# Interface substitutions in a nanobody against a plant replication protein A subunit

The nanobody covered a surface of helices, strands and loops, rich in aromatic and aliphatic side chains, on replication protein A 14 kDa subunit B-like from Mesangiospermae. All structures and effects were computed, and none was confirmed by experiment.

Target sequence: MDTSSPSVFVNAELLRVHIGKKVRAVVHVIQSDGEITTGKSTDEHQLIVKGLPHVSLMSYVEVIGIAESDQSIRAETWTNFGNTFDTQSYNQVCQLANGEFKGLFL

Starting nanobody: EVQLVESGGGLVQPGGSLRLSCAASRFTFSRVDMYWVRQAPGKGLEWVSEINPSGGSTKYPDSVKGRFTISRDNAKNTLYLQMNSLRPEDTAVYYCAALGFIYYPDGRPGAGFYRGQGTLVTVSS

Backbone model:
């Protein structure tokens, strides 16, 4: 997916420093009702995604959207990654994007 | 896995120019954000440029803004860095890199940080 606006890679622990900003995250879906999706971020903390249509439970879903709180994102776009995803590698991307390479995303 | 091969480095005088190339393979290059990063002797990695999948959005740190231009040719799976007005402090090994979500030809998504082995740029009189 190509967007014209940059988005920062985050997991749940990183949301609070990006409130109001466009972020990119992955949620492992536990519950979805067609408007609110609740699940786990790749760091195992809770993540709430608003505005996401109903998706299959246990799916990994990439979400690009606006961070609204330290636990929630309002989705603008999303991609279903299926039932498997390398969460450890994604968390390493988050650490780099918010550490050594944070200038790329400010 | 992701394969990235840089070329085009060499010795150049201050004020000179170089164009680096990076051949990409074993992933869907046209769907991936691409980067140039560099490592000066005795220093850590420094990002130098970013380009989005379409090539329509680019970013640079102040240290190179206005002198370096990142570009990509998705038909050739090639990333470029045009470096103008080179200075001695630009001396470094330059790496082509992919960071973030990685898409493979079989359609599966992944994530990571990948770089090639680098190409040396030396700016010296």
């Amino acid at each position: 997916m190509d967007t014209s606006s940059p988005s920062v890679f985050v997991n749940a622990e990183l949301l609070r420093v990006h409130i109001g900003k466009k972020v990119r995250a992955v949620v492992h879906v536990i519950q979805s009702d067609g408007e609110i999706t609740t699940g786990k971020s790749t760091d195992e903390h809770q993540l709430i995604v608003k505005g996401l249509p109903h998706v299959s439970l246990m799916s990994y879903v990439e979400v690009i959207g606006i961070a609204e709180s330290d636990q929630s994102i309002r989705a603008e776009t999303w991609t279903n990654f299926g039932n498997t995803f390398d969460t450890q590698s994604y968390n390493q991307v988050c650490q780099l994007a918010n550490g050594e390479f944070k200038g790329l995303f400010l | 896995e992701v394969q990235l091969v840089e070329s085009g480095g060499g010795l150049v005088q201050p004020g000179g120019s170089l164009r680096l190339s990076c051949a990409a393979s074993r992933f869907t290059f046209s769907r991936v954000d691409m980067y140039w990063v560099r490592q000066a002797p005795g220093k850590g990695l420094e990002w130098v440029s970013e380009i989005n999948p379409s090539g329509g959005s680019t970013k640079y740190p102040d240290s190179v803004k206005g002198r370096f231009t990142i570009s990509r040719d998705n038909a050739k799976n090639t990333l470029y860095l045009q470096m103008n007005s080179l200075r001695p402090e630009d001396t470094a090994v330059y790496y082509c890199a992919a960071l973030g979500f990685i898409y493979y030809p079989d359609g599966r998504p992944g994530a990571g940080f990948y770089r090639g082995q680098g190409t040396l740029v030396t700016v010296s009189s």

Numbering ran sequentially along each chain, not by an antibody scheme. Every substitution was in the binder, and each candidate was compared with the baseline, the best design up to that point.

## P53K and G100Y

P53 in CDR2 rested against target D2, while G100 in CDR3 grazed target F9 and V93. With both replaced, predicted affinity was lower. K53 found no stable partner, whereas Y100 packed against target F9 and R24 and hydrogen-bonded to R24 and E62. The binder shifted, however, and its L99 lost target V93 and L96, which may have outweighed the new bonds.

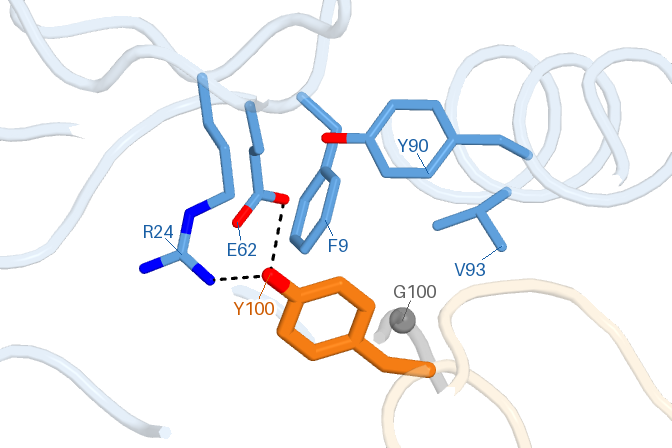
G100Y, with the old residue gray, the new one orange and target F9, R24, E62, Y90 and V93 blue. Dashes in these pictures mark polar contacts in a single prediction; only those that persist from model to model count as bonds in the text.

## F101I

Binder F101 in CDR3 spanned target F9, R24, V26, E62, F81, F85 and Y90. Isoleucine was predicted to improve binding, and this candidate became the baseline. I101 touched only target F81, F85 and Y90. A compact hydrophobic side chain may have suited this aromatic cluster without crowding the charged residues nearby.

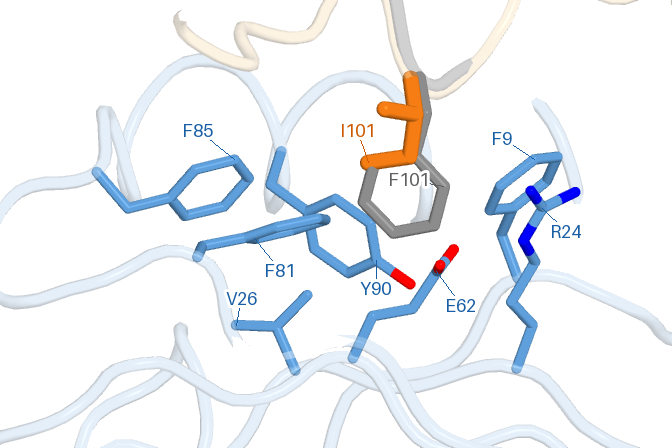
F101I among target F9, R24, V26, E62, F81, F85 and Y90.

## K59N and L99V

In the baseline, K59 in CDR2 brushed target P6, and L99 in CDR3 lay against target V93 and F105. The calculation disfavored the pair. In a shifted pose, N59 lightly touched target D2 and S4, V99 met target F9, and framework W47 lost target G103. Valine may have been too short to reach leucine's partners, although its effect was not isolated.

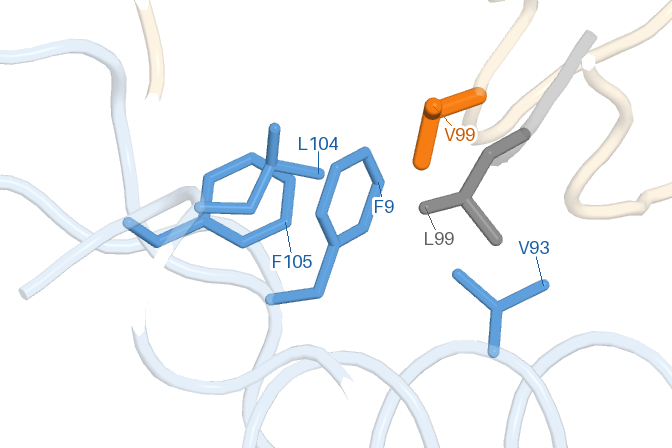
L99V with target F9, V93, L104 and F105.

## N52D and A111V

N52 in CDR2 had no consistent contact in the baseline, and A111 in CDR3 sat against target S89 and Y90. The predicted effect was negative. D52 remained unengaged, V111 added target F85, and binder Y103 hydrogen-bonded to target E62. Binder L45, W47 and F113 lost target F101, G103 and L96, respectively, perhaps because valine's bulk displaced the nanobody.

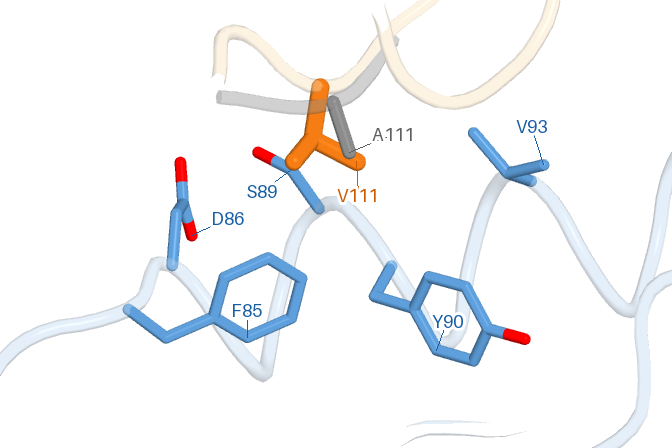
A111V beside target F85, D86, S89, Y90 and V93.

## A111H

Histidine replaced A111, whose methyl group lay against S89 and Y90 on a target helix. This candidate was predicted to bind far more weakly. No reliable pose emerged, suggesting that the site had no room for a polar ring.

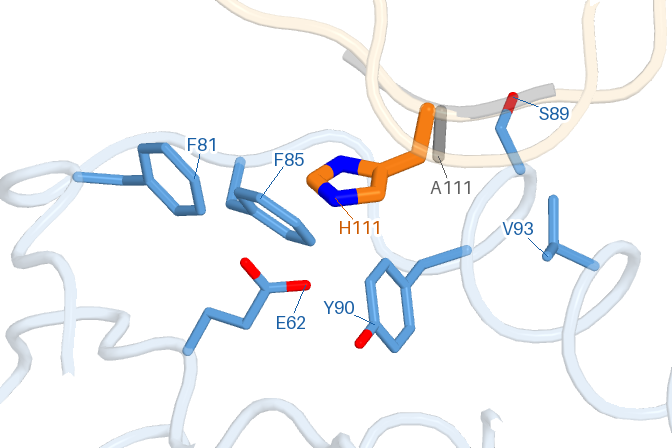
A111H with target E62, F81, F85, S89, Y90 and V93.

## K59S

Serine replaced K59 in CDR2, which only skimmed target P6. Predicted affinity was essentially unchanged, and the baseline kept lysine. S59 made no lasting contact, so the position appeared to contribute little in this background.

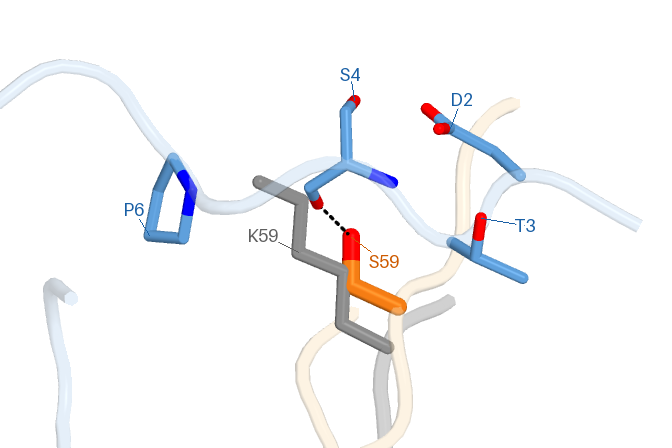
K59S near target D2, T3, S4 and P6.

## A111Y

A111, next to target S89 and Y90, was changed to tyrosine. The calculation strongly disfavored it. The complex could not be modelled with confidence, and size probably mattered more than any opportunity to stack with the target's aromatic rings.

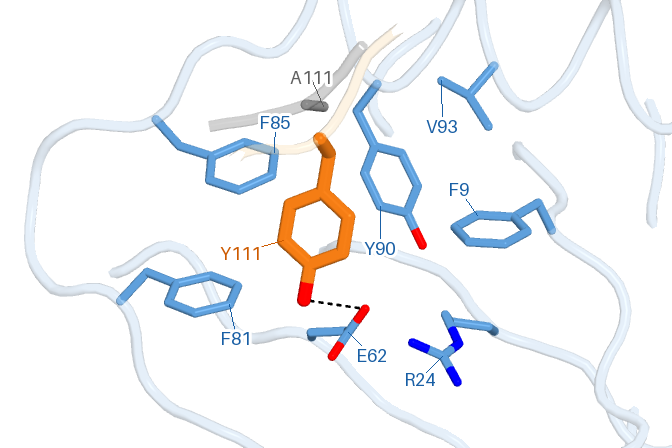
A111Y with target F9, R24, E62, F81, F85, Y90 and V93.

## A111L

Leucine took the place of the same alanine against target S89 and Y90. Predicted affinity was much lower. The pose was again uncertain. Because leucine is neither polar nor aromatic, bulk was the likeliest common cause at this position.

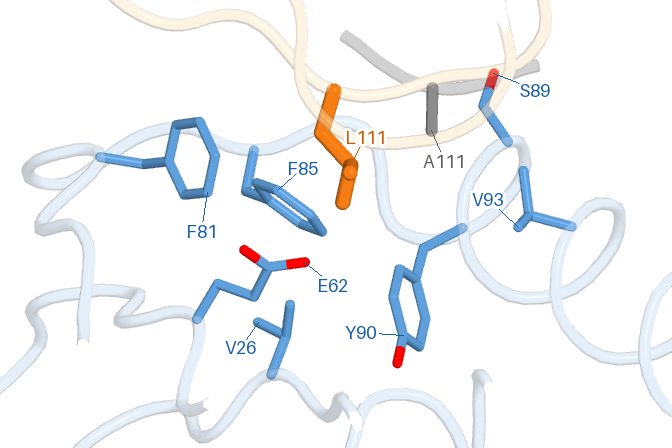
A111L with target V26, E62, F81, F85, S89, Y90 and V93.

## Y35D and I101T

Y35 in CDR1 grazed target F105, and I101 rested on target F81, F85 and Y90. Together, the substitutions were predicted to impair binding severely. No dependable pose was obtained. Both placed polar groups by hydrophobic surface, where shedding water is costly, and either could have been responsible.

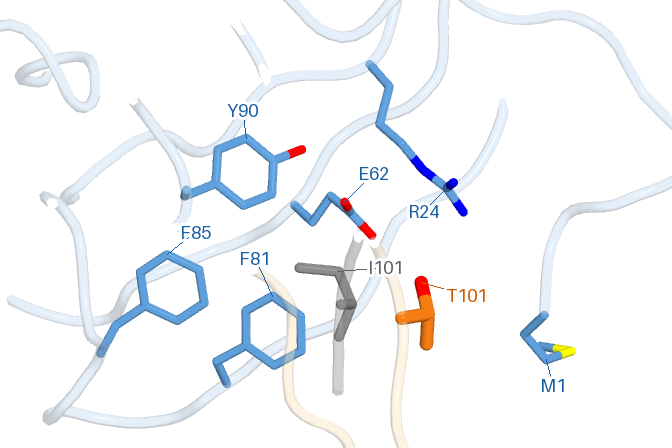
I101T with target M1, R24, E62, F81, F85 and Y90.

## D33Y

Tyrosine replaced D33 in CDR1, which made marginal contact with target R24. The candidate was predicted to bind more weakly. Y33 packed against that arginine, binder E50 formed a salt bridge with it, and binder K59 and K65 reached target D2 and T3. The accompanying shift separated binder W47 from target G103 and may have cost more than these contacts returned.

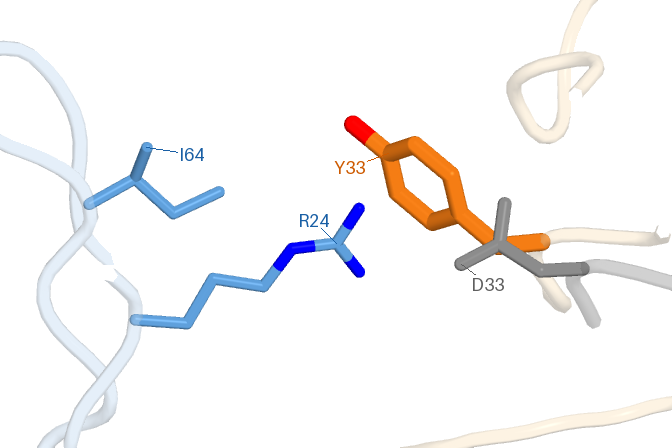
D33Y beside target R24 and I64.

## G100M and I101V

These substitutions altered adjacent CDR3 residues: G100, which brushed target F9 and V93, and I101, which engaged target F81, F85 and Y90. The predicted effect was strongly negative. The binder adopted a different pose in which neither new residue held a contact. Added bulk at 100, reduced reach at 101, or both may have unseated the loop.

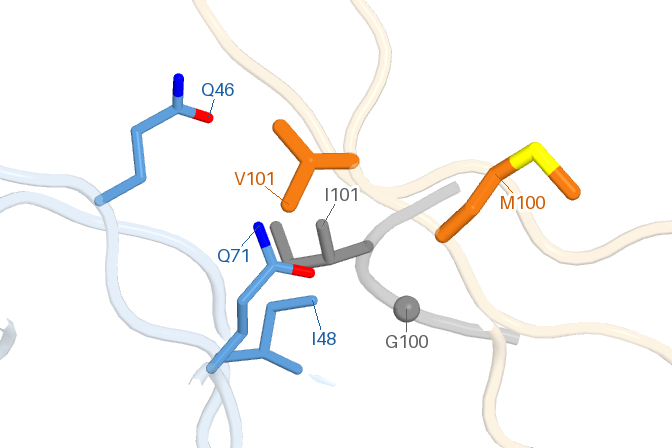
G100M and I101V with target Q46, I48 and Q71, the old binder overlaid on the new pose.

## G100R

Here only G100, at the edge of target F9 and V93, was changed. Arginine gave much lower predicted affinity. The binder could not be placed reliably. As the tyrosine and methionine candidates also suggested, the loop may have needed glycine's small size or backbone freedom.

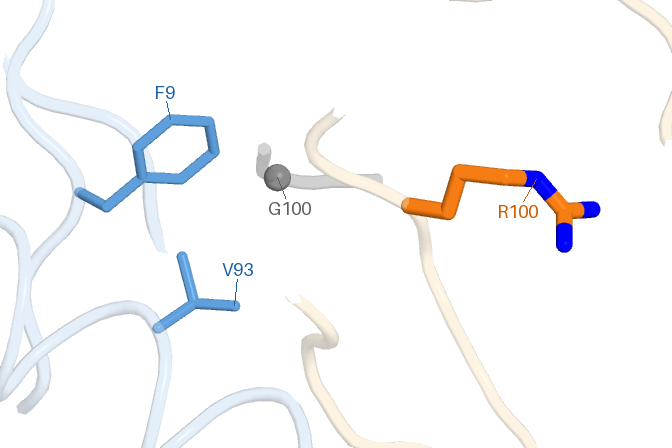
G100R overlaid on the earlier design's pose, with target F9 and V93.

## Y35L and S57L

Y35 in CDR1 lightly touched target F105, and S57 in CDR2 had no regular partner. The candidate with leucine at both was predicted to bind more tightly and became the baseline. L35 packed against target L104, while L57 only skimmed target T3 and S4. Binder E50 also gained target L104, and binder L99 gained target F101. The smaller residue at 35 may have let this hydrophobic patch settle closer, but neither substitution was tested alone.

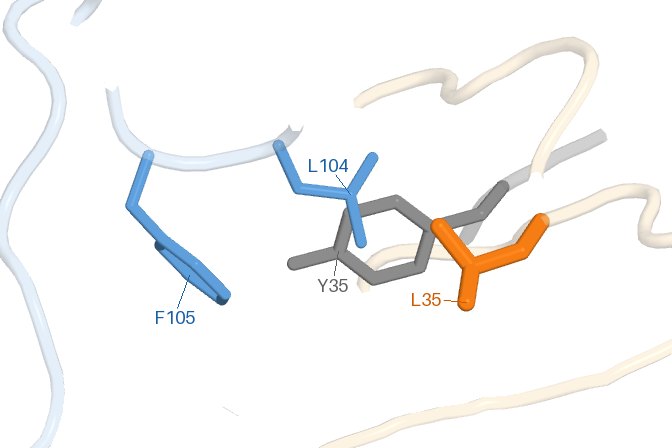
Y35L beside target L104 and F105.

## A111V alone

Valine replaced A111 against target S89 and Y90, this time without N52D and in the new baseline. It was predicted to impair binding greatly. V111 kept both partners and added target F85, so the contacts did not explain the loss. The result nevertheless agreed with a tight size limit at this position.

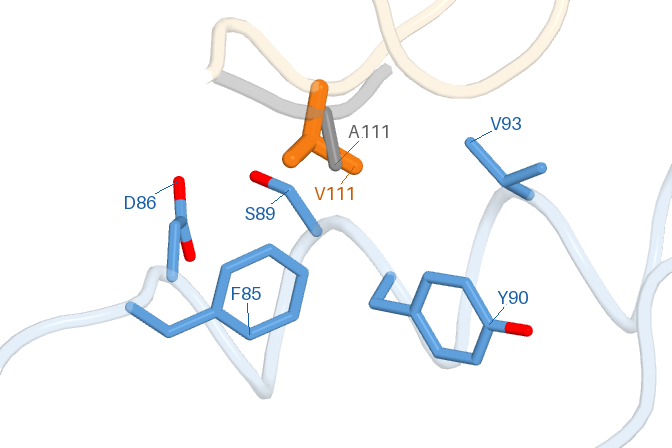
A111V with target F85, D86, S89, Y90 and V93.

## L35Y and L99R

L35, on target L104, reverted to tyrosine, and arginine replaced L99 among target V93, L96, F101 and F105. The calculation heavily disfavored the combination. Y35 held no stable contact, while R99 kept target F105 and hydrogen-bonded to the backbone of target L104. The pose shifted, adding some contacts elsewhere but pulling binder V37 and W47 off target F101, and W47 off target L104. A charge in this hydrophobic patch was a plausible cause, though the reversion may have contributed.

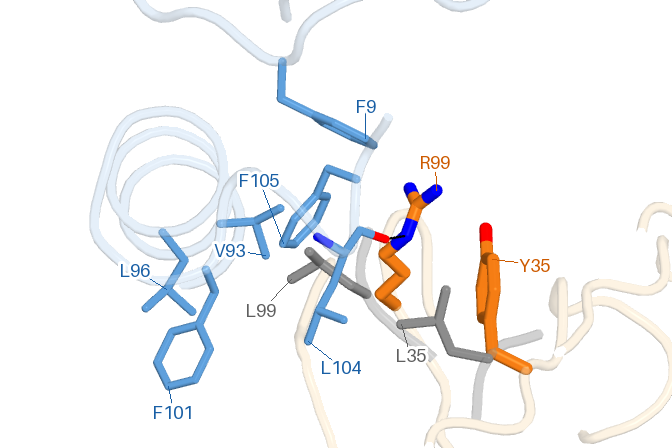
L99R and L35Y with target F9, V93, L96, F101, L104 and F105.

## P109L

Leucine replaced P109 in CDR3, which lay across target F81 and F85. Predicted affinity was far lower. L109 retained only target F81. Proline's ring probably supplied both a close fit and a restraint on the loop's shape.

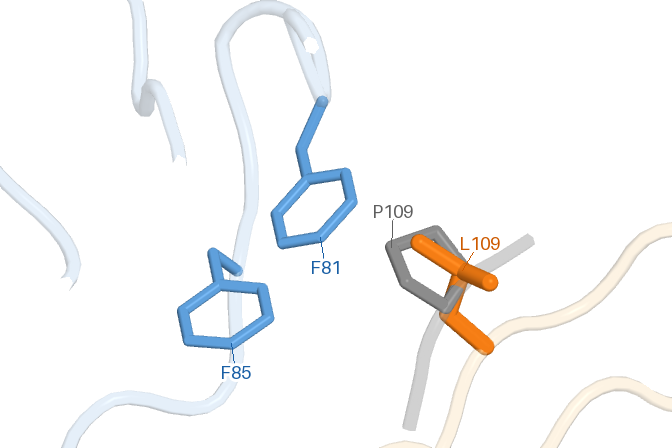
P109L beside target F81 and F85.

## The design with Y35L, S57L and F101I

The best design overall carried Y35L, S57L and F101I. Its interface was modelled with confidence, and its predicted affinity was much higher than that of the starting nanobody.

Final sequence: EVQLVESGGGLVQPGGSLRLSCAASRFTFSRVDMLWVRQAPGKGLEWVSEINPSGGLTKYPDSVKGRFTISRDNAKNTLYLQMNSLRPEDTAVYYCAALGIIYYPDGRPGAGFYRGQGTLVTVSS

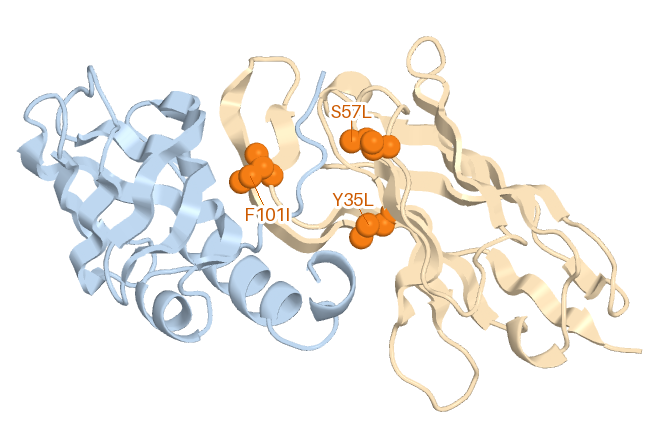
The final complex, with the target pale blue, the binder pale orange and the side chains changed from the start as orange spheres.

The predictions favored close hydrophobic packing on two target patches. The first, comprising target V93, L96, F101 and G103 to F105, was covered by binder L35, L99 and F113 with framework V37, L45 and W47. Binder E50 added packing, and hydrogen bonds joined the backbone of binder L45 to target E100 and binder K59 to the backbone of target L104. The second, comprising target F81, F85, S89 and Y90, was met by CDR3: isoleucine in preference to phenylalanine at 101, tyrosine at 103, a rigid proline at 109 and a small alanine at 111.

The calculation disfavored every candidate that enlarged binder G100 or A111, replaced L99 or P109, or put polar residues at both 35 and 101, although several of these substitutions were tested only in pairs. New hydrogen bonds or salt bridges brought no net predicted benefit when the binder shifted and gave up existing packing.